Scientist: The target is an IrrE N-terminal-like domain-containing protein from Brevibacteriaceae. Its sequence is MQHNPWRELAALDGVVVSWRDDLPPGVLGATDGVSIIYLRKDLRQVERRCTLAHELTHLRLGHRGCVDPRTEAEVRRLTALRLVSLPQLLDAARWAGTDAELARELWVTRAVLADRLAALSPAERAQLDRVADGAWHHG

The starting design, a 73-residue minibinder, is NPKLFFYLYMSPDADPSEEQLVRVIIMFLEERIEFYKRLIDEGIDVERSKKALEFFEEQLEEAKKELEALKSN

Modelled complex:
Amino acid sequence: MQHNPWRELAALDGVVVSWRDDLPPGVLGATDGVSIIYLRKDLRQVERRCTLAHELTHLRLGHRGCVDPRTEAEVRRLTALRLVSLPQLLDAARWAGTDAELARELWVTRAVLADRLAALSPAERAQLDRVADGAWHHG
Amino acid sequence: NPKLFFYLYMSPDADPSEEQLVRVIIMFLEERIEFYKRLIDEGIDVERSKKALEFFEEQLEEAKKELEALKSN
């Protein structure tokens, strides 16, 4: 079953999502890590899904304060793992010939797909290579 | 003495300016202020809400001063 961050949001008490057209250029969302999530109004639906999932990961982990690059990288990793299971990735990889097609099938942005692929163990990577028929990883 | 921290989700090439970051701080402060004003209007936790409101209004004033200083550069 595909993860639905909107259901996760609905289960939280006291969390408010506010849609904004005044976020800085390139900023897709923002959170205080506690109770407020801002989402950019003009996001595509897949971007809304991925951005919300990212901000909910901050809330789930109880992040407050410091913007450590290692923390943000770990949030990206955990978000990608939550949005894309290994079975979903393997199943989609049988059909998709490009990263763009794979991301579309998985209903994530290419950035999230990149994070998911970076999170693979060597064994999981080998498994993916076997189902993808080899074409996309050929050097 | 900032009391509000936040996290941004950004595209890889985004580089918000200091002015833009202060504007985001102001957005969060205004949301908090409206929340406590609503509690006061509804008669919920009025004394605590008035205290919190005073605190966040002071922080908002400081953030607006910072914003004006950045716009003068």

Where on the target does it sit?

Colleague: Along the target's strand from Leu28 to Thr31, between a helix bearing Thr51, His54 and His58 and loops around Pro24 and Gly65. A binder strand pairs with that strand, and the binder's first helix lies alongside. All structures and binding effects here are computed, not measured.

Scientist: What does L4F do to the strength of the complex?

Colleague: Nothing notable is predicted. The binder's loop residue Leu4 has no steady target contact. Phenylalanine reaches target Asp32, apparently for little gain, so the parent sequence stays.

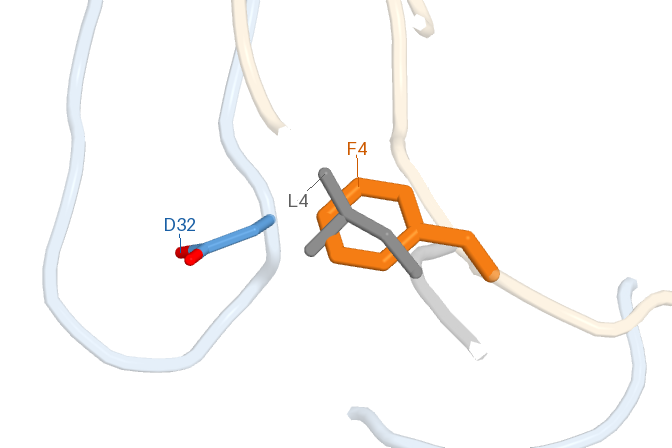
L4F beside Asp32, with the old side chain gray, the new one orange and target residues blue. Only one of the repeated predictions is pictured each time, with dashes for its possible hydrogen bonds; the description keeps to bonds found in a majority of the models.

Scientist: Could L8I weaken the interaction with the target?

Colleague: Yes, it likely does. Leu8, in the binder's strand, rests against target Val27 and Ala30. With isoleucine, no reliable binding arrangement emerges. Branching closer to the backbone may fit this spot poorly.

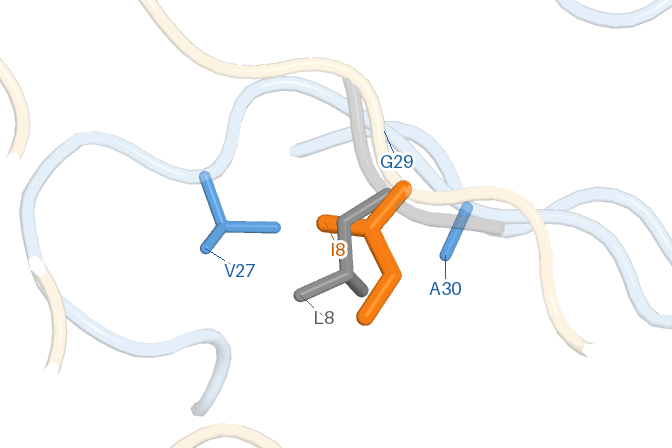
L8I with target Val27, Gly29 and Ala30.

Scientist: What's Y7A likely to do to binding?

Colleague: Likely diminish it. The binder's strand residue Tyr7 lies against target Thr31, His58, His63 and Val67 and hydrogen-bonds to the Arg64 backbone. Alanine keeps only the backbone pairing with Thr31 and the His58 contact, and binder Ser11 loses a hydrogen bond to target Gly26. New contacts from binder Phe5 don't seem to compensate.

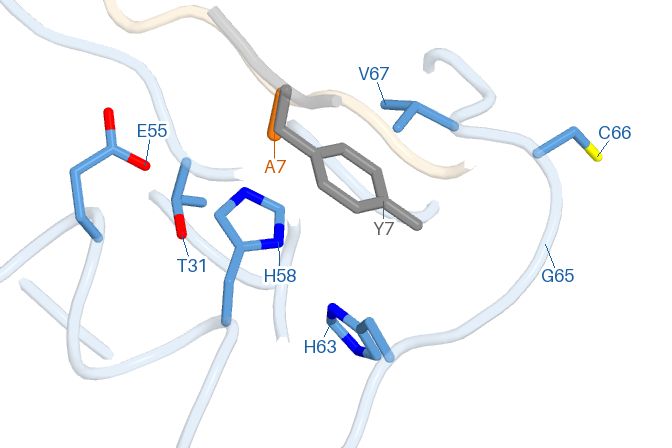
Y7A with target Thr31, His58, His63 and Val67.

Scientist: How does Y9H affect the complex?

Colleague: It's predicted to weaken it. Binder Tyr9 pairs its backbone with target Leu28 and Gly29 and sets its ring against Leu28, Thr51 and His54. Histidine leaves the binder's placement uncertain, perhaps because a smaller, more polar ring fills that space less well.

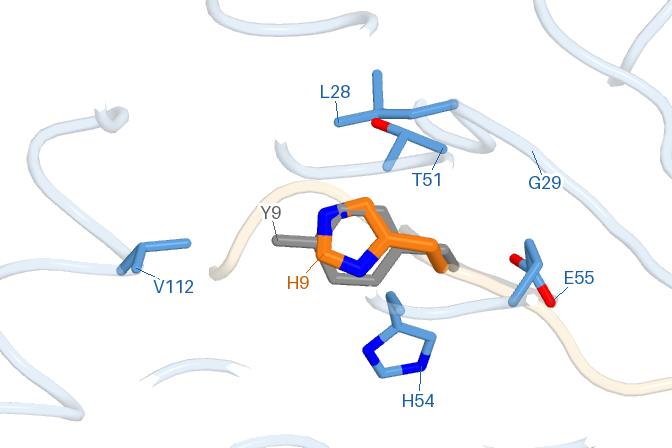
Y9H with target Leu28, Gly29, Thr51 and His54.

Scientist: Could Y7N weaken the interaction?

Colleague: Unlikely; it should strengthen it. Asparagine keeps the pairing with target Thr31 and the His58 contact. It trades tyrosine's other contacts for one with Cys66 and hydrogen bonds to the backbone of Gly65 and Val67. An amide can both donate and accept, which probably suits that loop's exposed backbone. Although binder Ser11 again loses a bond to target Gly26, this design becomes the parent sequence.

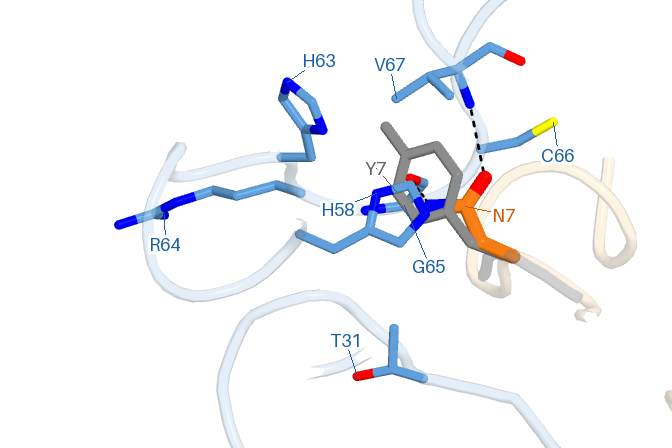
Y7N with target Thr31, His58, Gly65, Cys66 and Val67.

Scientist: What's F6Y likely to do?

Colleague: Likely diminish binding a great deal. In the parent sequence, the loop residue Phe6 leans on target Asp32 and Tyr38. Tyrosine only grazes Thr31, Asp32, Gly65 and Cys66. There may be no comfortable place for the added hydroxyl.

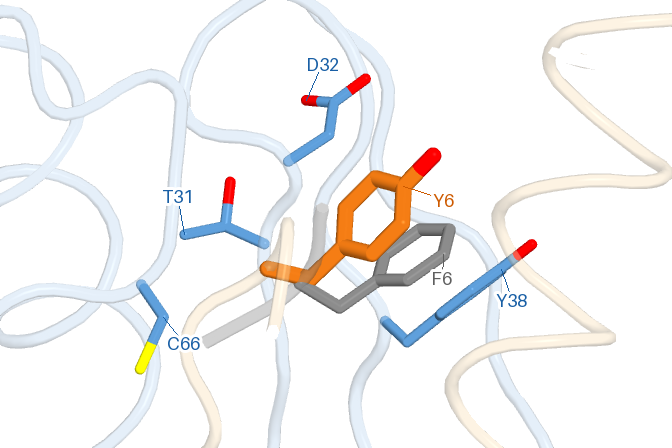
F6Y with target Thr31, Asp32, Tyr38 and Cys66.

Scientist: What does P12F do to the strength of the complex?

Colleague: It's expected to weaken it sharply. Pro12, in the loop after the binder's strand, touches target Ala111. Phenylalanine merely brushes Gly26, and binder Asn7 loses its hydrogen bond to target Val67. Proline's rigidity may help keep the strand in place.

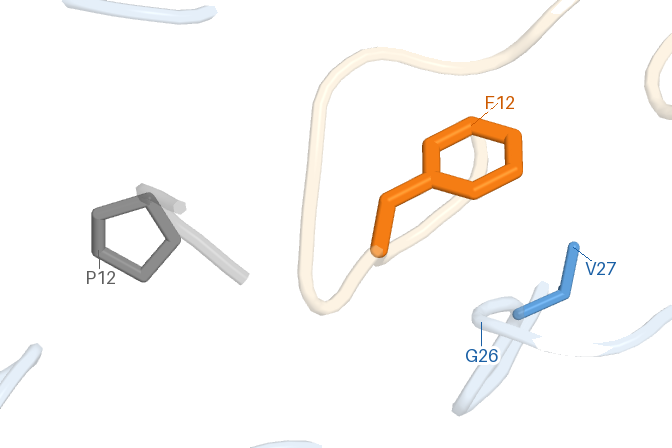
P12F near target Gly26 and Val27, with the old binder laid onto the new pose.

Scientist: With Asn7 in place, could L4F weaken the interaction?

Colleague: Unlikely; it should stay similar. Binder Leu4 now shares a backbone hydrogen bond with target Cys66, which phenylalanine scarcely reaches. Meanwhile binder Glu31 gains a salt bridge to target Arg20, possibly offsetting that loss. Leucine stays.

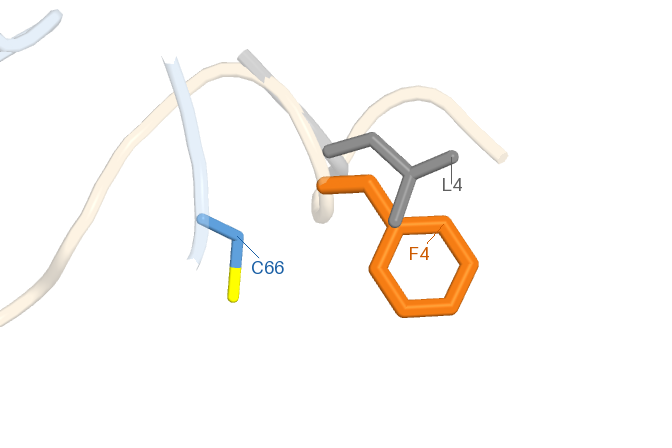
L4F beside target Cys66.

Scientist: And what's M27Q likely to do to binding?

Colleague: Likely nothing. Met27, in the binder's first helix, rests against target Asp22, and glutamine hydrogen-bonds to it instead. Other contacts appear, including binder Phe28 and Glu31 with target Arg20, but bring no clear benefit. The position seems to tolerate a polar side chain, though the change isn't kept.

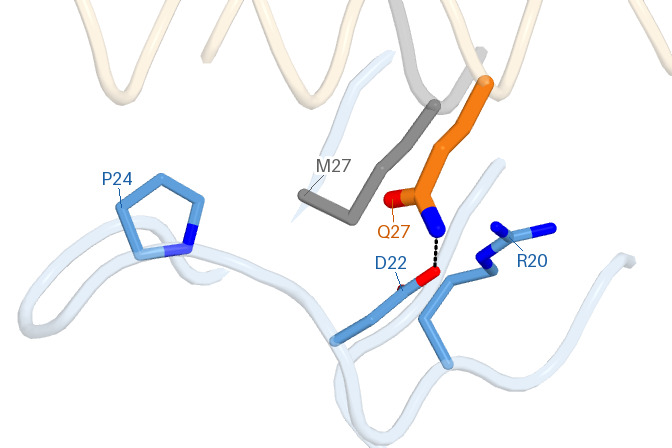
M27Q with target Arg20, Asp22 and Pro24.

Scientist: What does N7D do to the complex?

Colleague: The prediction is a much weaker one. Aspartate retains the contacts with target Thr31 and His58 and the bond to Val67, but loses Cys66 and the bond to Gly65. A new backbone hydrogen bond from binder Tyr9 to target Glu55 doesn't rescue it. Aspartate has asparagine's shape but is charged and lacks its side-chain donor, which likely matters beside backbone carbonyls.

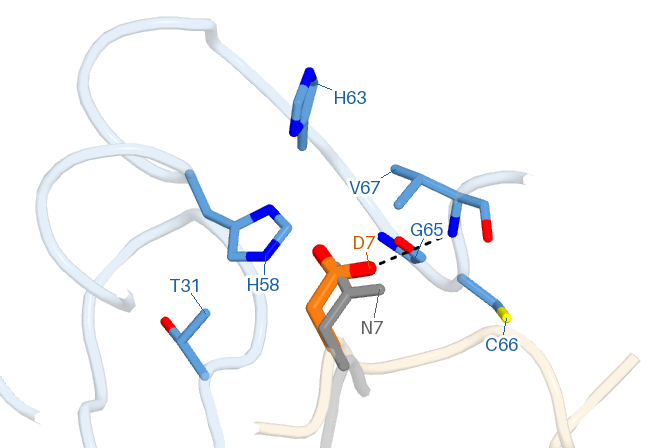
N7D with target Thr31, His58, Gly65, Cys66 and Val67.

Scientist: Could Y9R weaken the interaction?

Colleague: Yes, probably severely. Tyrosine's fit against target Leu28, Thr51 and His54 gives way to a complex that can't be modelled with confidence. A flexible, charged chain may be a poor substitute for a broad ring, even with target Glu55 nearby.

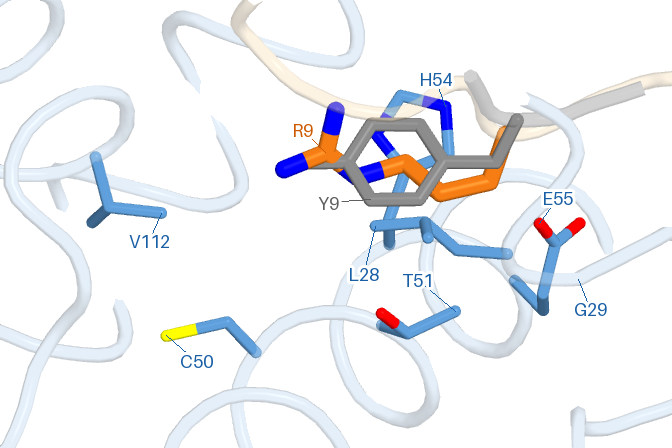
Y9R with target Leu28, Thr51, His54 and Glu55.

Scientist: What about Y9N?

Colleague: It's likely to diminish binding greatly. Again the binder has no dependable placement. Asparagine is probably too short and polar to cover the target surface that tyrosine does.

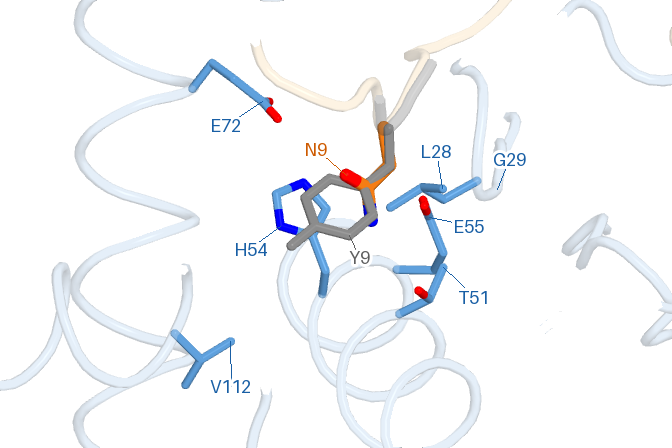
Y9N with target Leu28, Thr51, His54 and Glu55.

Scientist: What does F55M do to the strength of the complex?

Colleague: It's predicted to strengthen it greatly. Position 55 is in the binder's second helix, and neither phenylalanine nor methionine steadily touches the target, so the contacts don't explain this. Flexible methionine might settle better within the binder's own fold, but that's conjecture. The parent sequence now carries Y7N and F55M.

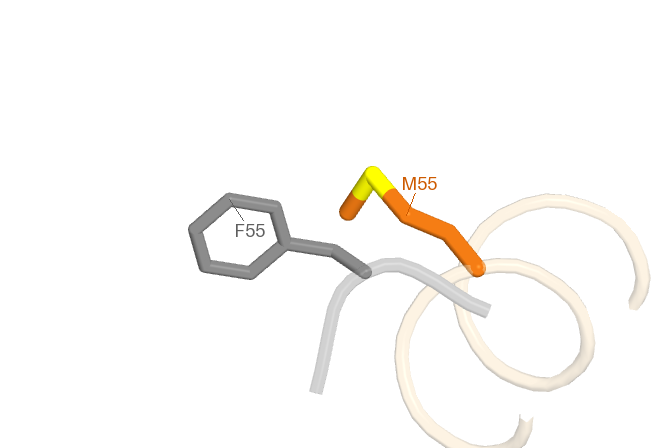
F55M, with no target residue close enough to be drawn.

Scientist: Could F28L weaken the interaction?

Colleague: Yes, it likely weakens it a lot. Phe28, in the binder's first helix, spans target Ala30, Thr31, Asp32, Ile36 and Tyr38. Leucine reaches only Tyr38. Binder Asn7, Leu8 and Pro16 also lose contacts, though Phe6 and Glu31 gain some. The flat ring seems to seat the helix across the target's sheet.

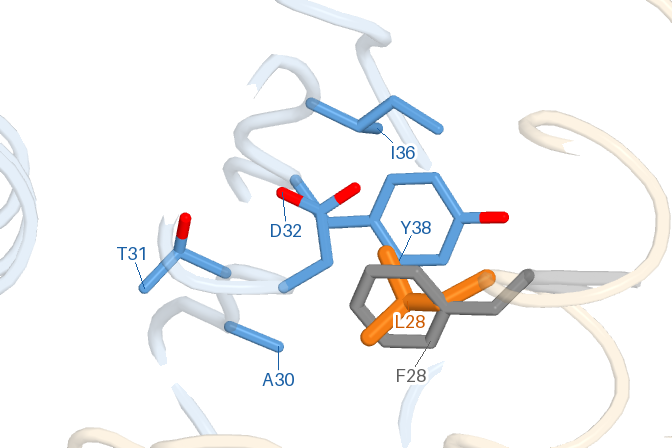
F28L with target Ala30, Thr31, Asp32, Ile36 and Tyr38.

Scientist: What's V24I likely to do to binding?

Colleague: Likely little. Both side chains meet target Pro24 from the binder's first helix. Binder Leu8 gains contact with target Ala30, while binder Met27 loses target Asp22. The extra carbon appears tolerated without helping, so valine stays.

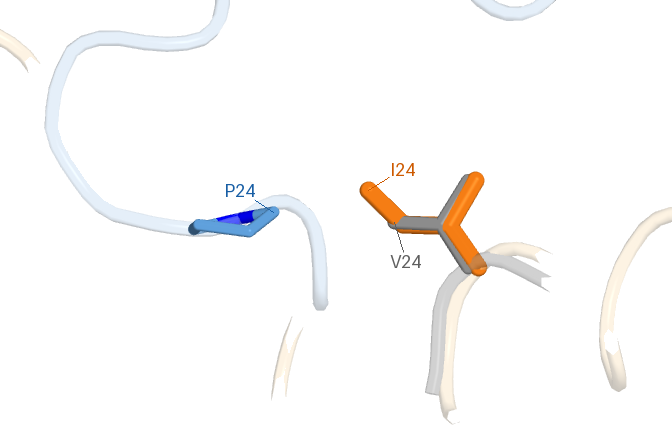
V24I beside target Pro24.

Scientist: How does Y9S affect the complex?

Colleague: It should weaken it substantially. Serine keeps the backbone pairing with target Leu28 and Gly29, touches Gly29 and hydrogen-bonds to Glu55. But the ring's packing against Leu28, Thr51 and His54 is gone, which suggests that pairing and a polar bond can't replace it.

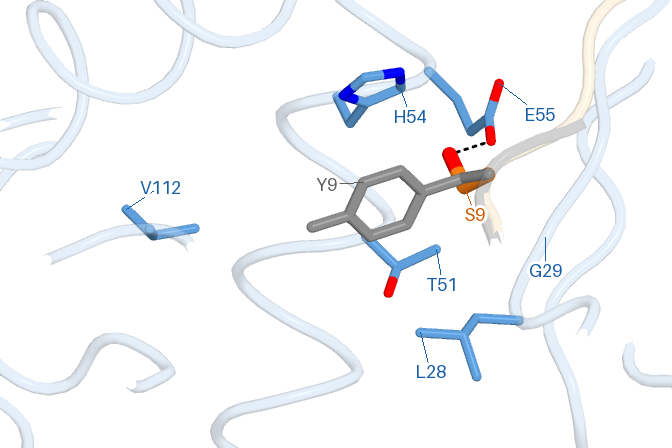
Y9S with target Leu28, Gly29, Thr51, His54 and Glu55.

Scientist: Could L4A weaken the interaction?

Colleague: Yes, that's the prediction. The backbone bond to target Cys66 survives, while binder Met27 loses contact with target Leu23. Local contacts don't explain the decline, though phenylalanine's tolerance here hints that bulk is useful.

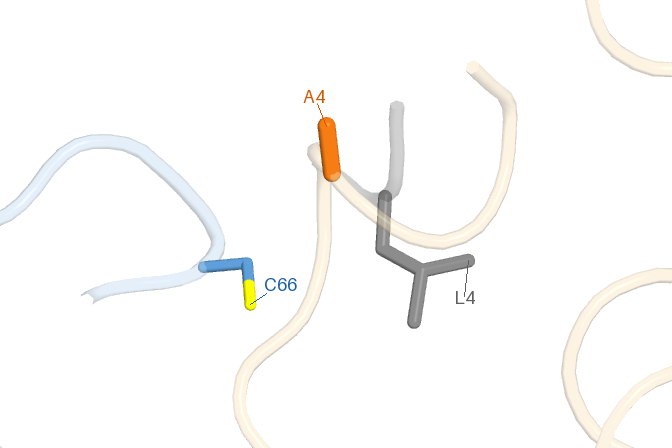
L4A beside target Cys66.

Scientist: What's F6W likely to do to binding?

Colleague: Likely diminish it greatly. In this parent sequence, Phe6 only skims target Thr31, Asp32, Gly65 and Cys66, and tryptophan skims just Gly65 and Cys66. Binder Leu4 loses its bond to target Cys66. Binder Asn7 loses Cys66 and its bond to Val67, shifting toward target Thr31 and His63. As with tyrosine, a larger side chain may disturb the local fit.

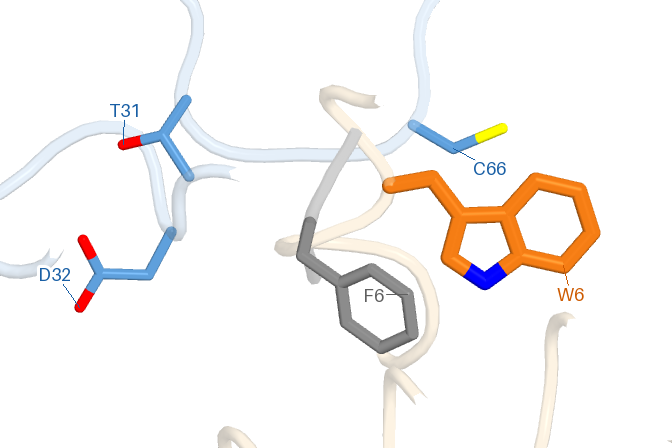
F6W with target Thr31, Asp32 and Cys66.

Scientist: What does F28M do to the strength of the complex?

Colleague: It's expected to weaken it markedly. Phenylalanine covers the target patch from Ala30 to Tyr38, whereas methionine yields no trustworthy arrangement. Taken with leucine, this suggests that hydrophobicity alone isn't enough without the ring's shape.

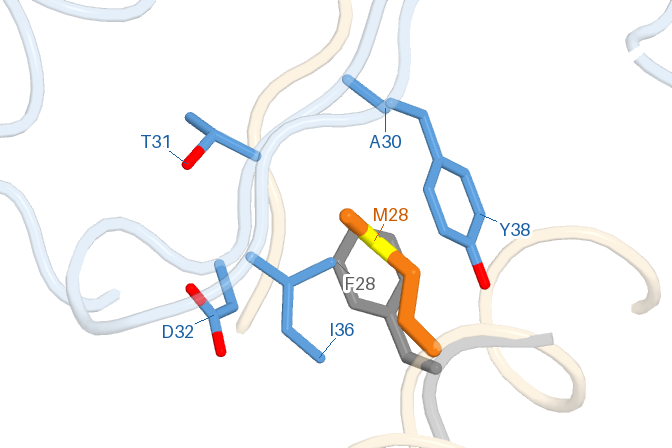
F28M with target Ala30, Thr31, Asp32, Ile36 and Tyr38.

Scientist: Which design comes out best overall?

Colleague: The one with Y7N and F55M, predicted to bind far better than the start and with a confidently modelled interface. Its sequence is NPKLFFNLYMSPDADPSEEQLVRVIIMFLEERIEFYKRLIDEGIDVERSKKALEMFEEQLEEAKKELEALKSN

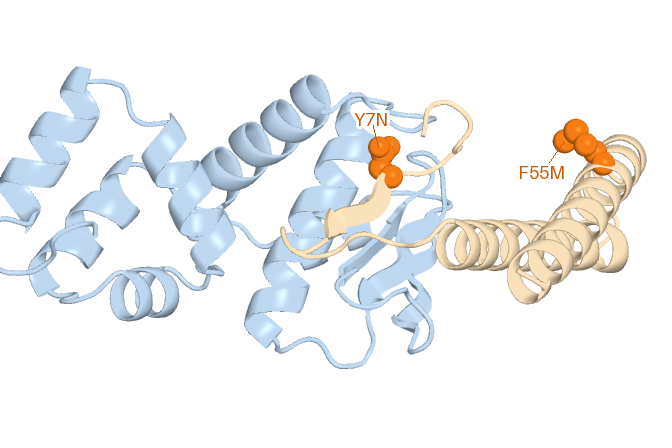
The final complex, with the target pale blue, the binder pale orange and the side chains changed by Y7N and F55M as orange spheres.

Scientist: So what does this target want from a binder?

Colleague: The predictions favor a strand paired with target Leu28, Gly29 and Thr31. On it, they favor a neutral amide at binder position 7 for the target's Gly65 to Val67 backbone, leucine at 8 against target Val27, and tyrosine at 9 against target Leu28, Thr51 and His54. The first helix is best served by phenylalanine at 28, across the target's sheet, while positions 24 and 27 allow some variation. Around the strand, they favor a bulky hydrophobic residue at 4, phenylalanine at 6 and proline at 12. Away from the interface, they prefer methionine at 55.

They argue against alanine at 4 or 7, aspartate at 7, isoleucine at 8, larger aromatics at 6 and phenylalanine at 12. Above all, they disfavor trading the ring at 9 for a smaller or charged side chain, or the ring at 28 for a nonaromatic one.